Researcher: The target is a ferroxidase from Dothideomycetidae: MPDAEDPPASNPEPTYHVRDPTPLADEEYATLAESLMEQILTKVEEIQEEREDVDVEYSAGVLSITFPPAGTYVINKQPPNKQIWLSSPISGPKRYDWAALGEGMESKEGSGVGEWVYLRDGSRLSELLRKELGISVVPDQDQGT

The starting minibinder is: GFYIPEYMAKMAFSSPDYAVRFVYFPGDTREERLEFVRYLLSVIPEDKPEVRKALEKVLAKLQ

Structure prediction before any mutation:
Amino acid sequence: MPDAEDPPASNPEPTYHVRDPTPLADEEYATLAESLMEQILTKVEEIQEEREDVDVEYSAGVLSITFPPAGTYVINKQPPNKQIWLSSPISGPKRYDWAALGEGMESKEGSGVGEWVYLRDGSRLSELLRKELGISVVPDQDQGT
Amino acid sequence: GFYIPEYMAKMAFSSPDYAVRFVYFPGDTREERLEFVRYLLSVIPEDKPEVRKALEKVLAKLQ
């Protein structure tokens, strides 16, 4: 029996402070998004070495992760919105925007310091990845394999 | 123009709640939501009648 009838479409404004996403040029987005996808891929491949029931595929900007018993995650780049979209079998769909760390642009320009954040509720992609998949991604680019 | 991977669309049809949440996912404007719910209804499998019903209810609310 569902606990809630109505979707949140016309409901109250968020209780969190809603921030505008950090503006990104196309090239900046492409670099940050690819860095994220490669980090996730690498971390899941490390898990695959120890868990034969885990599978990962990355093709055409779409990352698919089979992760029993939770199910399959899909994470994709969404360049028109400069977002990362994620479908979780546990927590449902999320869309993330790039937001600079420190709330007030304390990071140096060009450093890439920031996080992918679902700005509607303040949740971070890195926290979902840690809690649900057991992987950690860093704020900076990972150039090493 | 949103790109939606085929498997992500399949996950959207896994339950009425997931599908409805997915309609509101791409953006916040009525026009964006209309476009997306119409897309989902055009590709939804026949064996998901409760999901279809939920999406049709959302479509009616948005129109």

All structures and binding outcomes here are computed, not measured.

What's the binding verdict on the binder mutation Thr29Asp?

Modeller: Thr29 is in a loop, with unknown contacts because the starting binder cannot be placed reliably on the target. The prediction is unfavorable: weaker binding. Placement stays uncertain, so contacts offer no explanation.

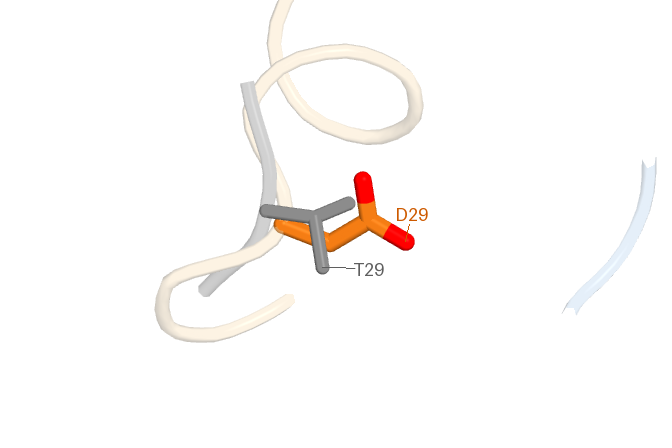
Thr29Asp with the old binder overlaid on the new pose, old side chain gray and new orange; target residues, otherwise blue, are too distant to draw. Throughout, dashed lines are the polar contacts of just the one model drawn; the text goes by what most predictions agree on, which may be fewer bonds.

Researcher: Would Pro5Tyr, in the opening loop, make the binder lose grip?

Modeller: Pro5 has no known partners. Yes, the predicted grip loosens, and no dependable pose emerges to show why.

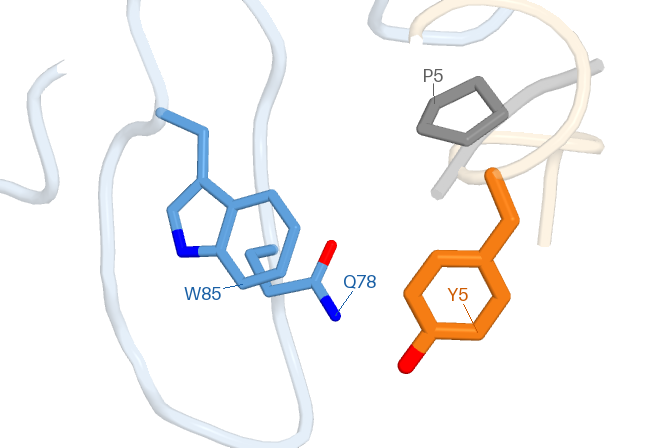
Pro5Tyr, old binder overlaid on the new pose, with target Gln78 and Trp85.

Researcher: How would you describe the impact of Met11Leu, in the first helix?

Modeller: Met11's contacts are also unresolved. The predicted impact is most likely negative, and leucine's placement is equally unclear.

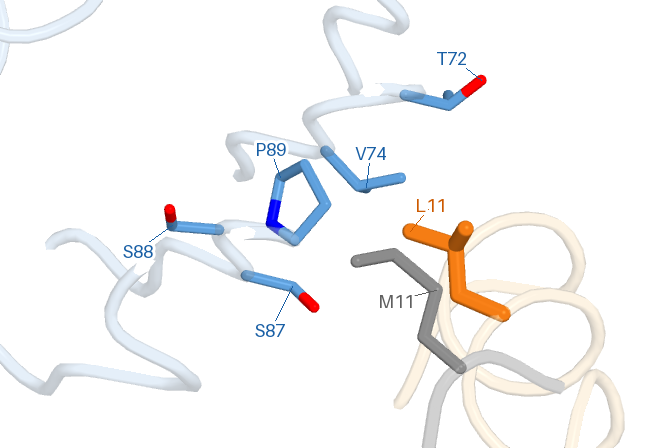
Met11Leu with target Thr72, Val74, Ser87, Ser88 and Pro89.

Researcher: What does Ile4Lys do to the bound state?

Modeller: Loop residue Ile4 has no assignable contacts. The modelled bound state is destabilised. Losing a hydrophobic side chain might matter, but there is no trustworthy pose to confirm it.

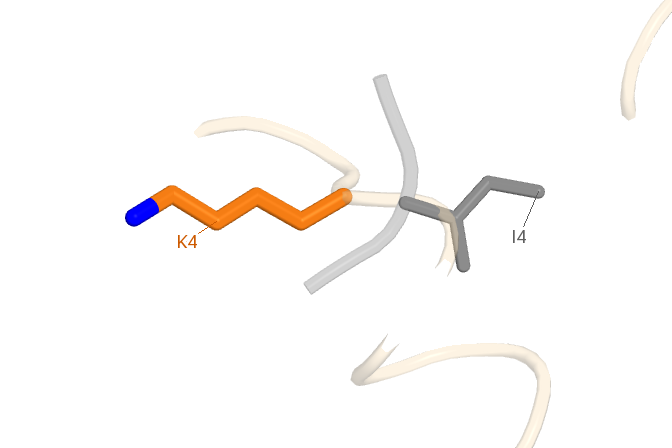
Ile4Lys, old binder overlaid on the new pose, with no target residue near enough to draw.

Researcher: Which binds more strongly, Arg21Ser or the template, our best design so far?

Modeller: Arg21, in the second helix, has no established partner. The template is predicted to bind more strongly. The variant's pose is too uncertain to suggest a cause.

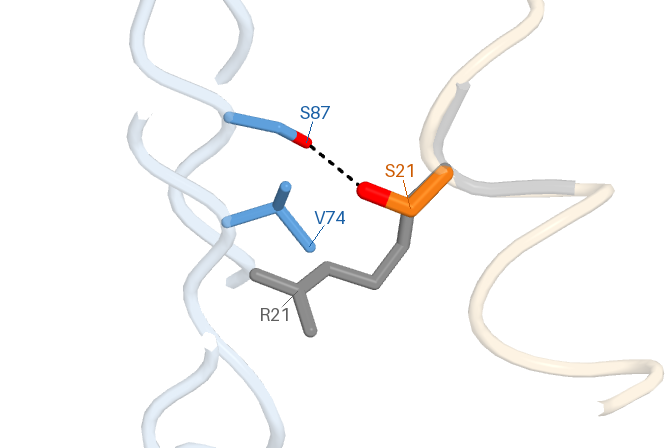
Arg21Ser, old binder overlaid on the new pose, with target Val74 and Ser87.

Researcher: Briefly, what is the expected effect of Tyr18Val?

Modeller: Tyr18 shares that helix, its contacts likewise unknown. The mutation is expected to diminish binding. The pose remains unsettled, and the starting design is still the template.

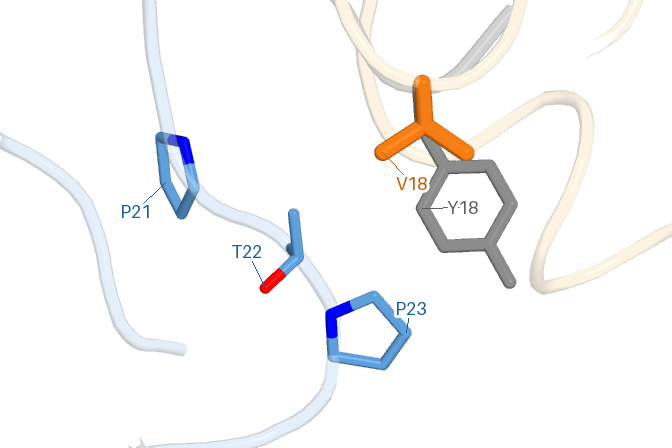
Tyr18Val, old binder overlaid on the new pose, with target Pro21, Thr22 and Pro23.

Researcher: What's the verdict on Tyr7Ala?

Modeller: Tyr7 lies in the first helix, without reliable contacts. The prediction is favorable: stronger binding. The binder now takes a defined pose, with Ala7 against target Val74. A small side chain probably lets the helix approach where a ring would not fit. This becomes the template.

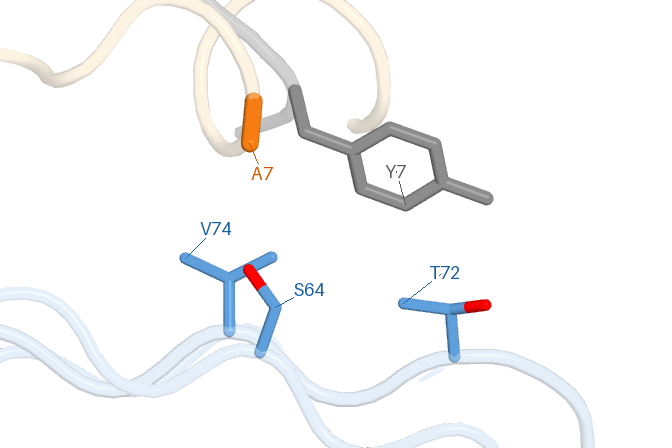
Tyr7Ala with target Ser64, Thr72 and Val74.

Researcher: Would Ala7His together with Tyr18Val loosen the grip?

Modeller: Ala7 touches target Val74, while Tyr18 rests against target Ser88, Gly92 and Pro93 and hydrogen-bonds to Ser88's backbone. Yes, the predicted grip loosens greatly. The defined pose disappears. Crowding at position 7 and losing tyrosine's contacts are both plausible causes, but this design cannot separate them.

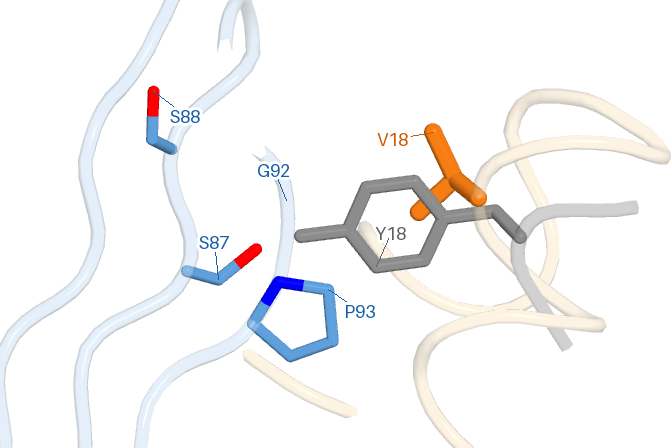
Tyr18Val with target Ser87, Ser88, Gly92 and Pro93.

Researcher: How would you describe the impact of Phe36Ile?

Modeller: Phe36, in the third helix, leans on target Trp85. The predicted impact is most likely positive, and large, giving a new template. Ile36 still meets Trp85, and its smaller size may let the binder settle better. The backbones of binder Tyr3 and Phe22 gain hydrogen bonds to target Asn76 and Arg95 respectively, while those of binder Tyr24 and Pro26 lose theirs to target Arg120 and Arg95. Target Arg120 now touches Pro26 and escapes the like charge of binder Arg33.

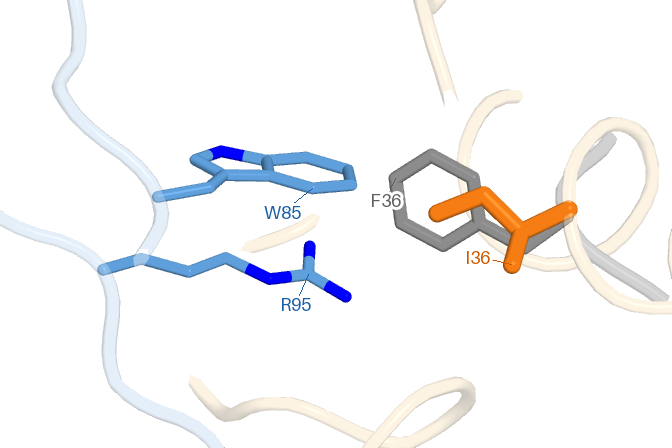
Phe36Ile with target Trp85 and Arg95.

Researcher: How does Phe2Thr affect the bound state?

Modeller: Phe2 reaches target Trp85 from the opening loop. The computed bound state is destabilised. Thr2 still touches Trp85, but binder Tyr3 loses its backbone hydrogen bond to target Asn76. A ring probably covers the tryptophan better and steadies the loop.

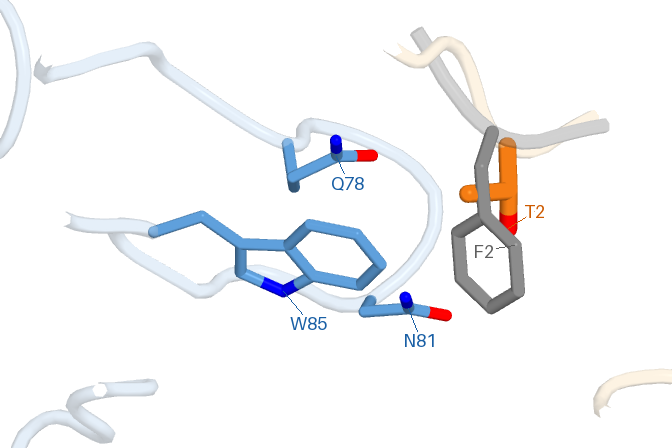
Phe2Thr with target Gln78, Asn81 and Trp85.

Researcher: Rank Tyr18Ser plus Val23Tyr against the template.

Modeller: Tyr18 bonds to target Ser88's backbone and covers target Gly92 and Pro93; Val23, in the same helix, has no lasting target contact. The template is predicted to bind far more strongly. Neither new residue engages the target steadily, the pose moves, and binder Ala7 and Arg21 leave target Val74 and Pro93 respectively. Losing Tyr18 fits the earlier results, although Val23Tyr may contribute.

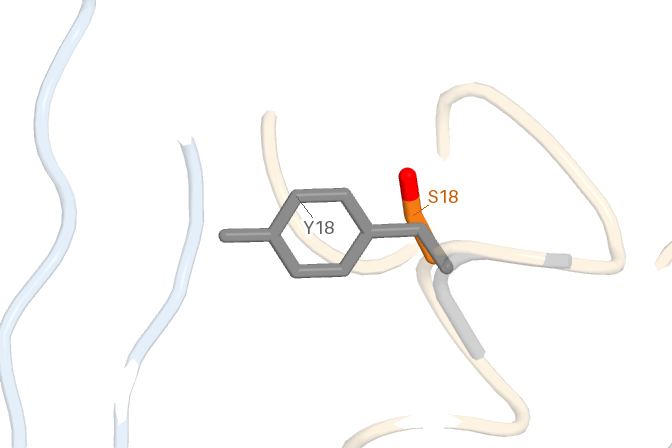
Tyr18Ser, old binder overlaid on the new pose, with no target residue within drawing range.

Researcher: In short, what should I expect from Pro26Met?

Modeller: Pro26 ends the second helix, against target Arg120. The mutation is expected to enhance binding, and is carried forward. In a shifted pose, Met26 contacts target Trp85, Pro93, Lys94 and Arg95, and its backbone bonds to Arg95, which also gains a salt bridge with binder Glu32. The long, flexible side chain probably fills this patch well enough to offset binder Phe22 losing Trp85 and Arg95, and binder Phe25 losing Lys94.

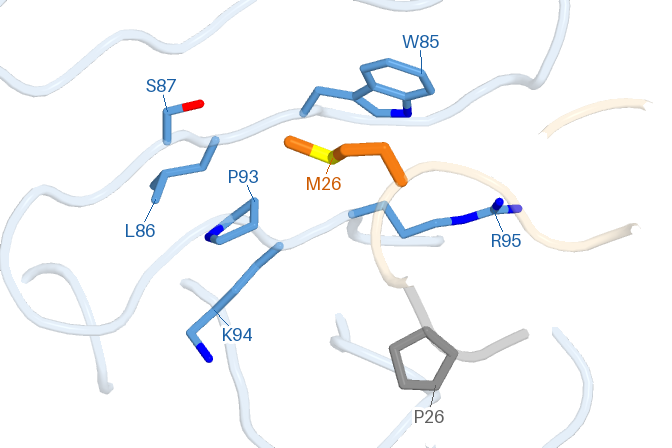
Pro26Met, old binder overlaid on the new pose, with target residues including Trp85, Pro93, Lys94 and Arg95.

Researcher: What's the binding verdict on Tyr3Phe?

Modeller: Loop residue Tyr3 hydrogen-bonds through its backbone to target Asn76 and Gln78. The prediction is indifferent: no real change. Phe3 keeps both bonds, suggesting the hydroxyl adds little. The template retains tyrosine.

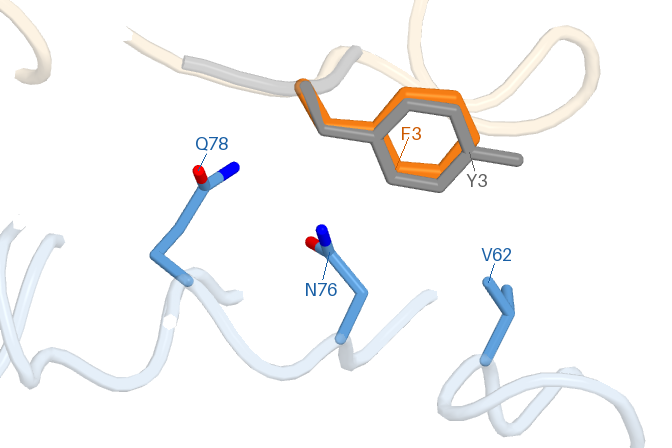
Tyr3Phe with target Val62, Asn76 and Gln78.

Researcher: Would an Arg21Asn variant lose grip?

Modeller: Arg21 lies against target Pro93. No, the predicted grip stays about the same, and the template stands. Asn21 preserves that contact, so the charge seems dispensable. Serine may have been too short, though it sat in a different template.

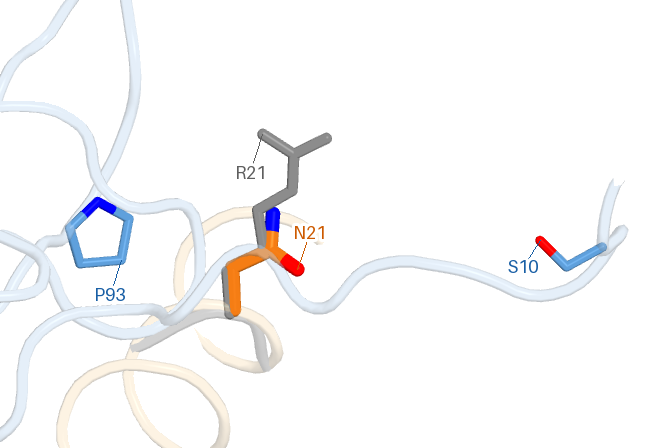
Arg21Asn with target Ser10 and Pro93.

Researcher: How would you describe the combined impact of Phe25Asn and Glu32Gln?

Modeller: Phe25, in the second helix, touches target Pro93 and Arg120; Glu32, in the third, forms the salt bridge with target Arg95. The predicted impact is most likely positive, so both enter the template. Asn25 sits against target Pro93 and Tyr118 and hydrogen-bonds to Pro93's backbone, Tyr118 and Arg120, while its own backbone bonds to Arg95. Gln32 has no persistent target contact. Binder Tyr3 gains target Pro79 and Pro80, and binder Phe22 regains target Trp85. The polar network may outweigh the lost bridge, but neither mutation is assessed alone.

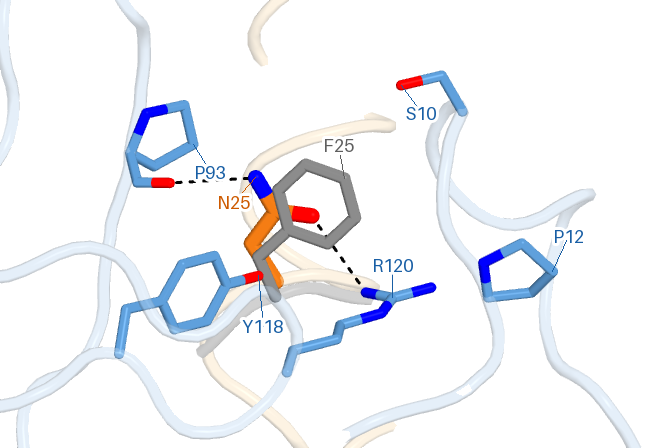
Phe25Asn with target residues including Pro93, Tyr118 and Arg120.

Researcher: How would you characterise the bound state with Tyr24Met?

Modeller: Tyr24, in the second helix, bonds through its backbone to target Arg120. The modelled bound state is essentially unaltered. Met24 keeps that bond, which presumably needs no particular side chain. The template stays.

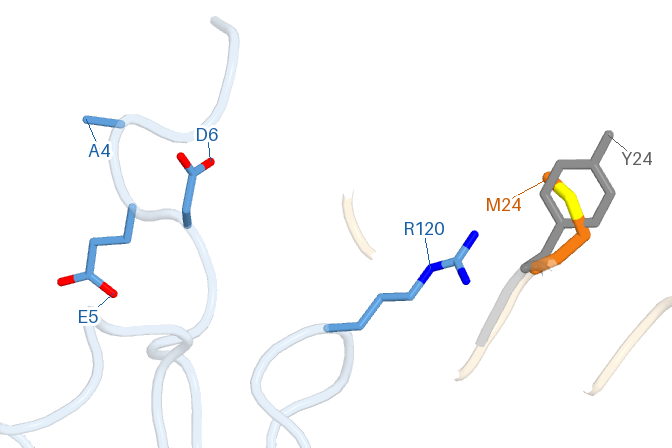
Tyr24Met with target Ala4, Glu5, Asp6 and Arg120.

Researcher: Which design is best overall?

Modeller: The one carrying Tyr7Ala, Phe25Asn, Pro26Met, Glu32Gln and Phe36Ile. It has a confidently modelled interface and is predicted to bind far better than the start: GFYIPEAMAKMAFSSPDYAVRFVYNMGDTREQRLEIVRYLLSVIPEDKPEVRKALEKVLAKLQ

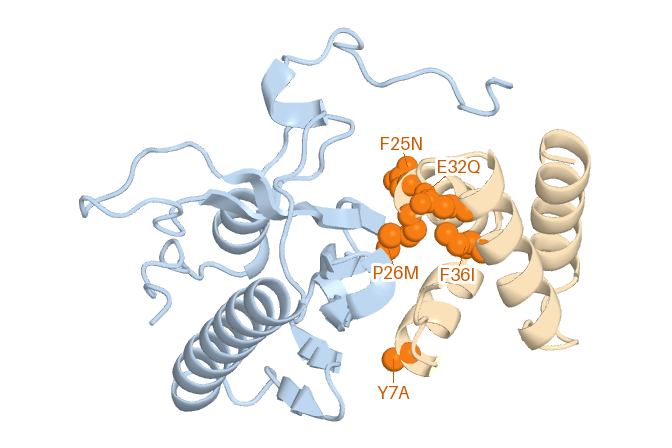
The final complex, target pale blue and binder pale orange, with side chains that differ from the start as orange spheres.

Researcher: What does this target want from a binder?

Modeller: The predictions favor hydrophobic cover for target Trp85: an aromatic at binder position 2, flexible methionine at 26, and isoleucine over phenylalanine at 36. Binder Ile4, Met8 and Phe22 also line that tryptophan. Against target Val74, they favor a small residue at binder position 7, alongside Met8 and Met11.

Around target Pro93, they favor binder Tyr18, offering both a ring and a hydrogen bond, and apparently a small polar amide at 25, seen only together with Gln32. Binder positions 3 and 24 hydrogen-bond through their backbones and tolerate the replacements tried.

The predictions argue against bulk at binder position 7, small side chains at 2 or 18, and proline at 26. Less clearly explained, they also disfavor binder Lys4, Tyr5, Leu11, Ser21 and Asp29.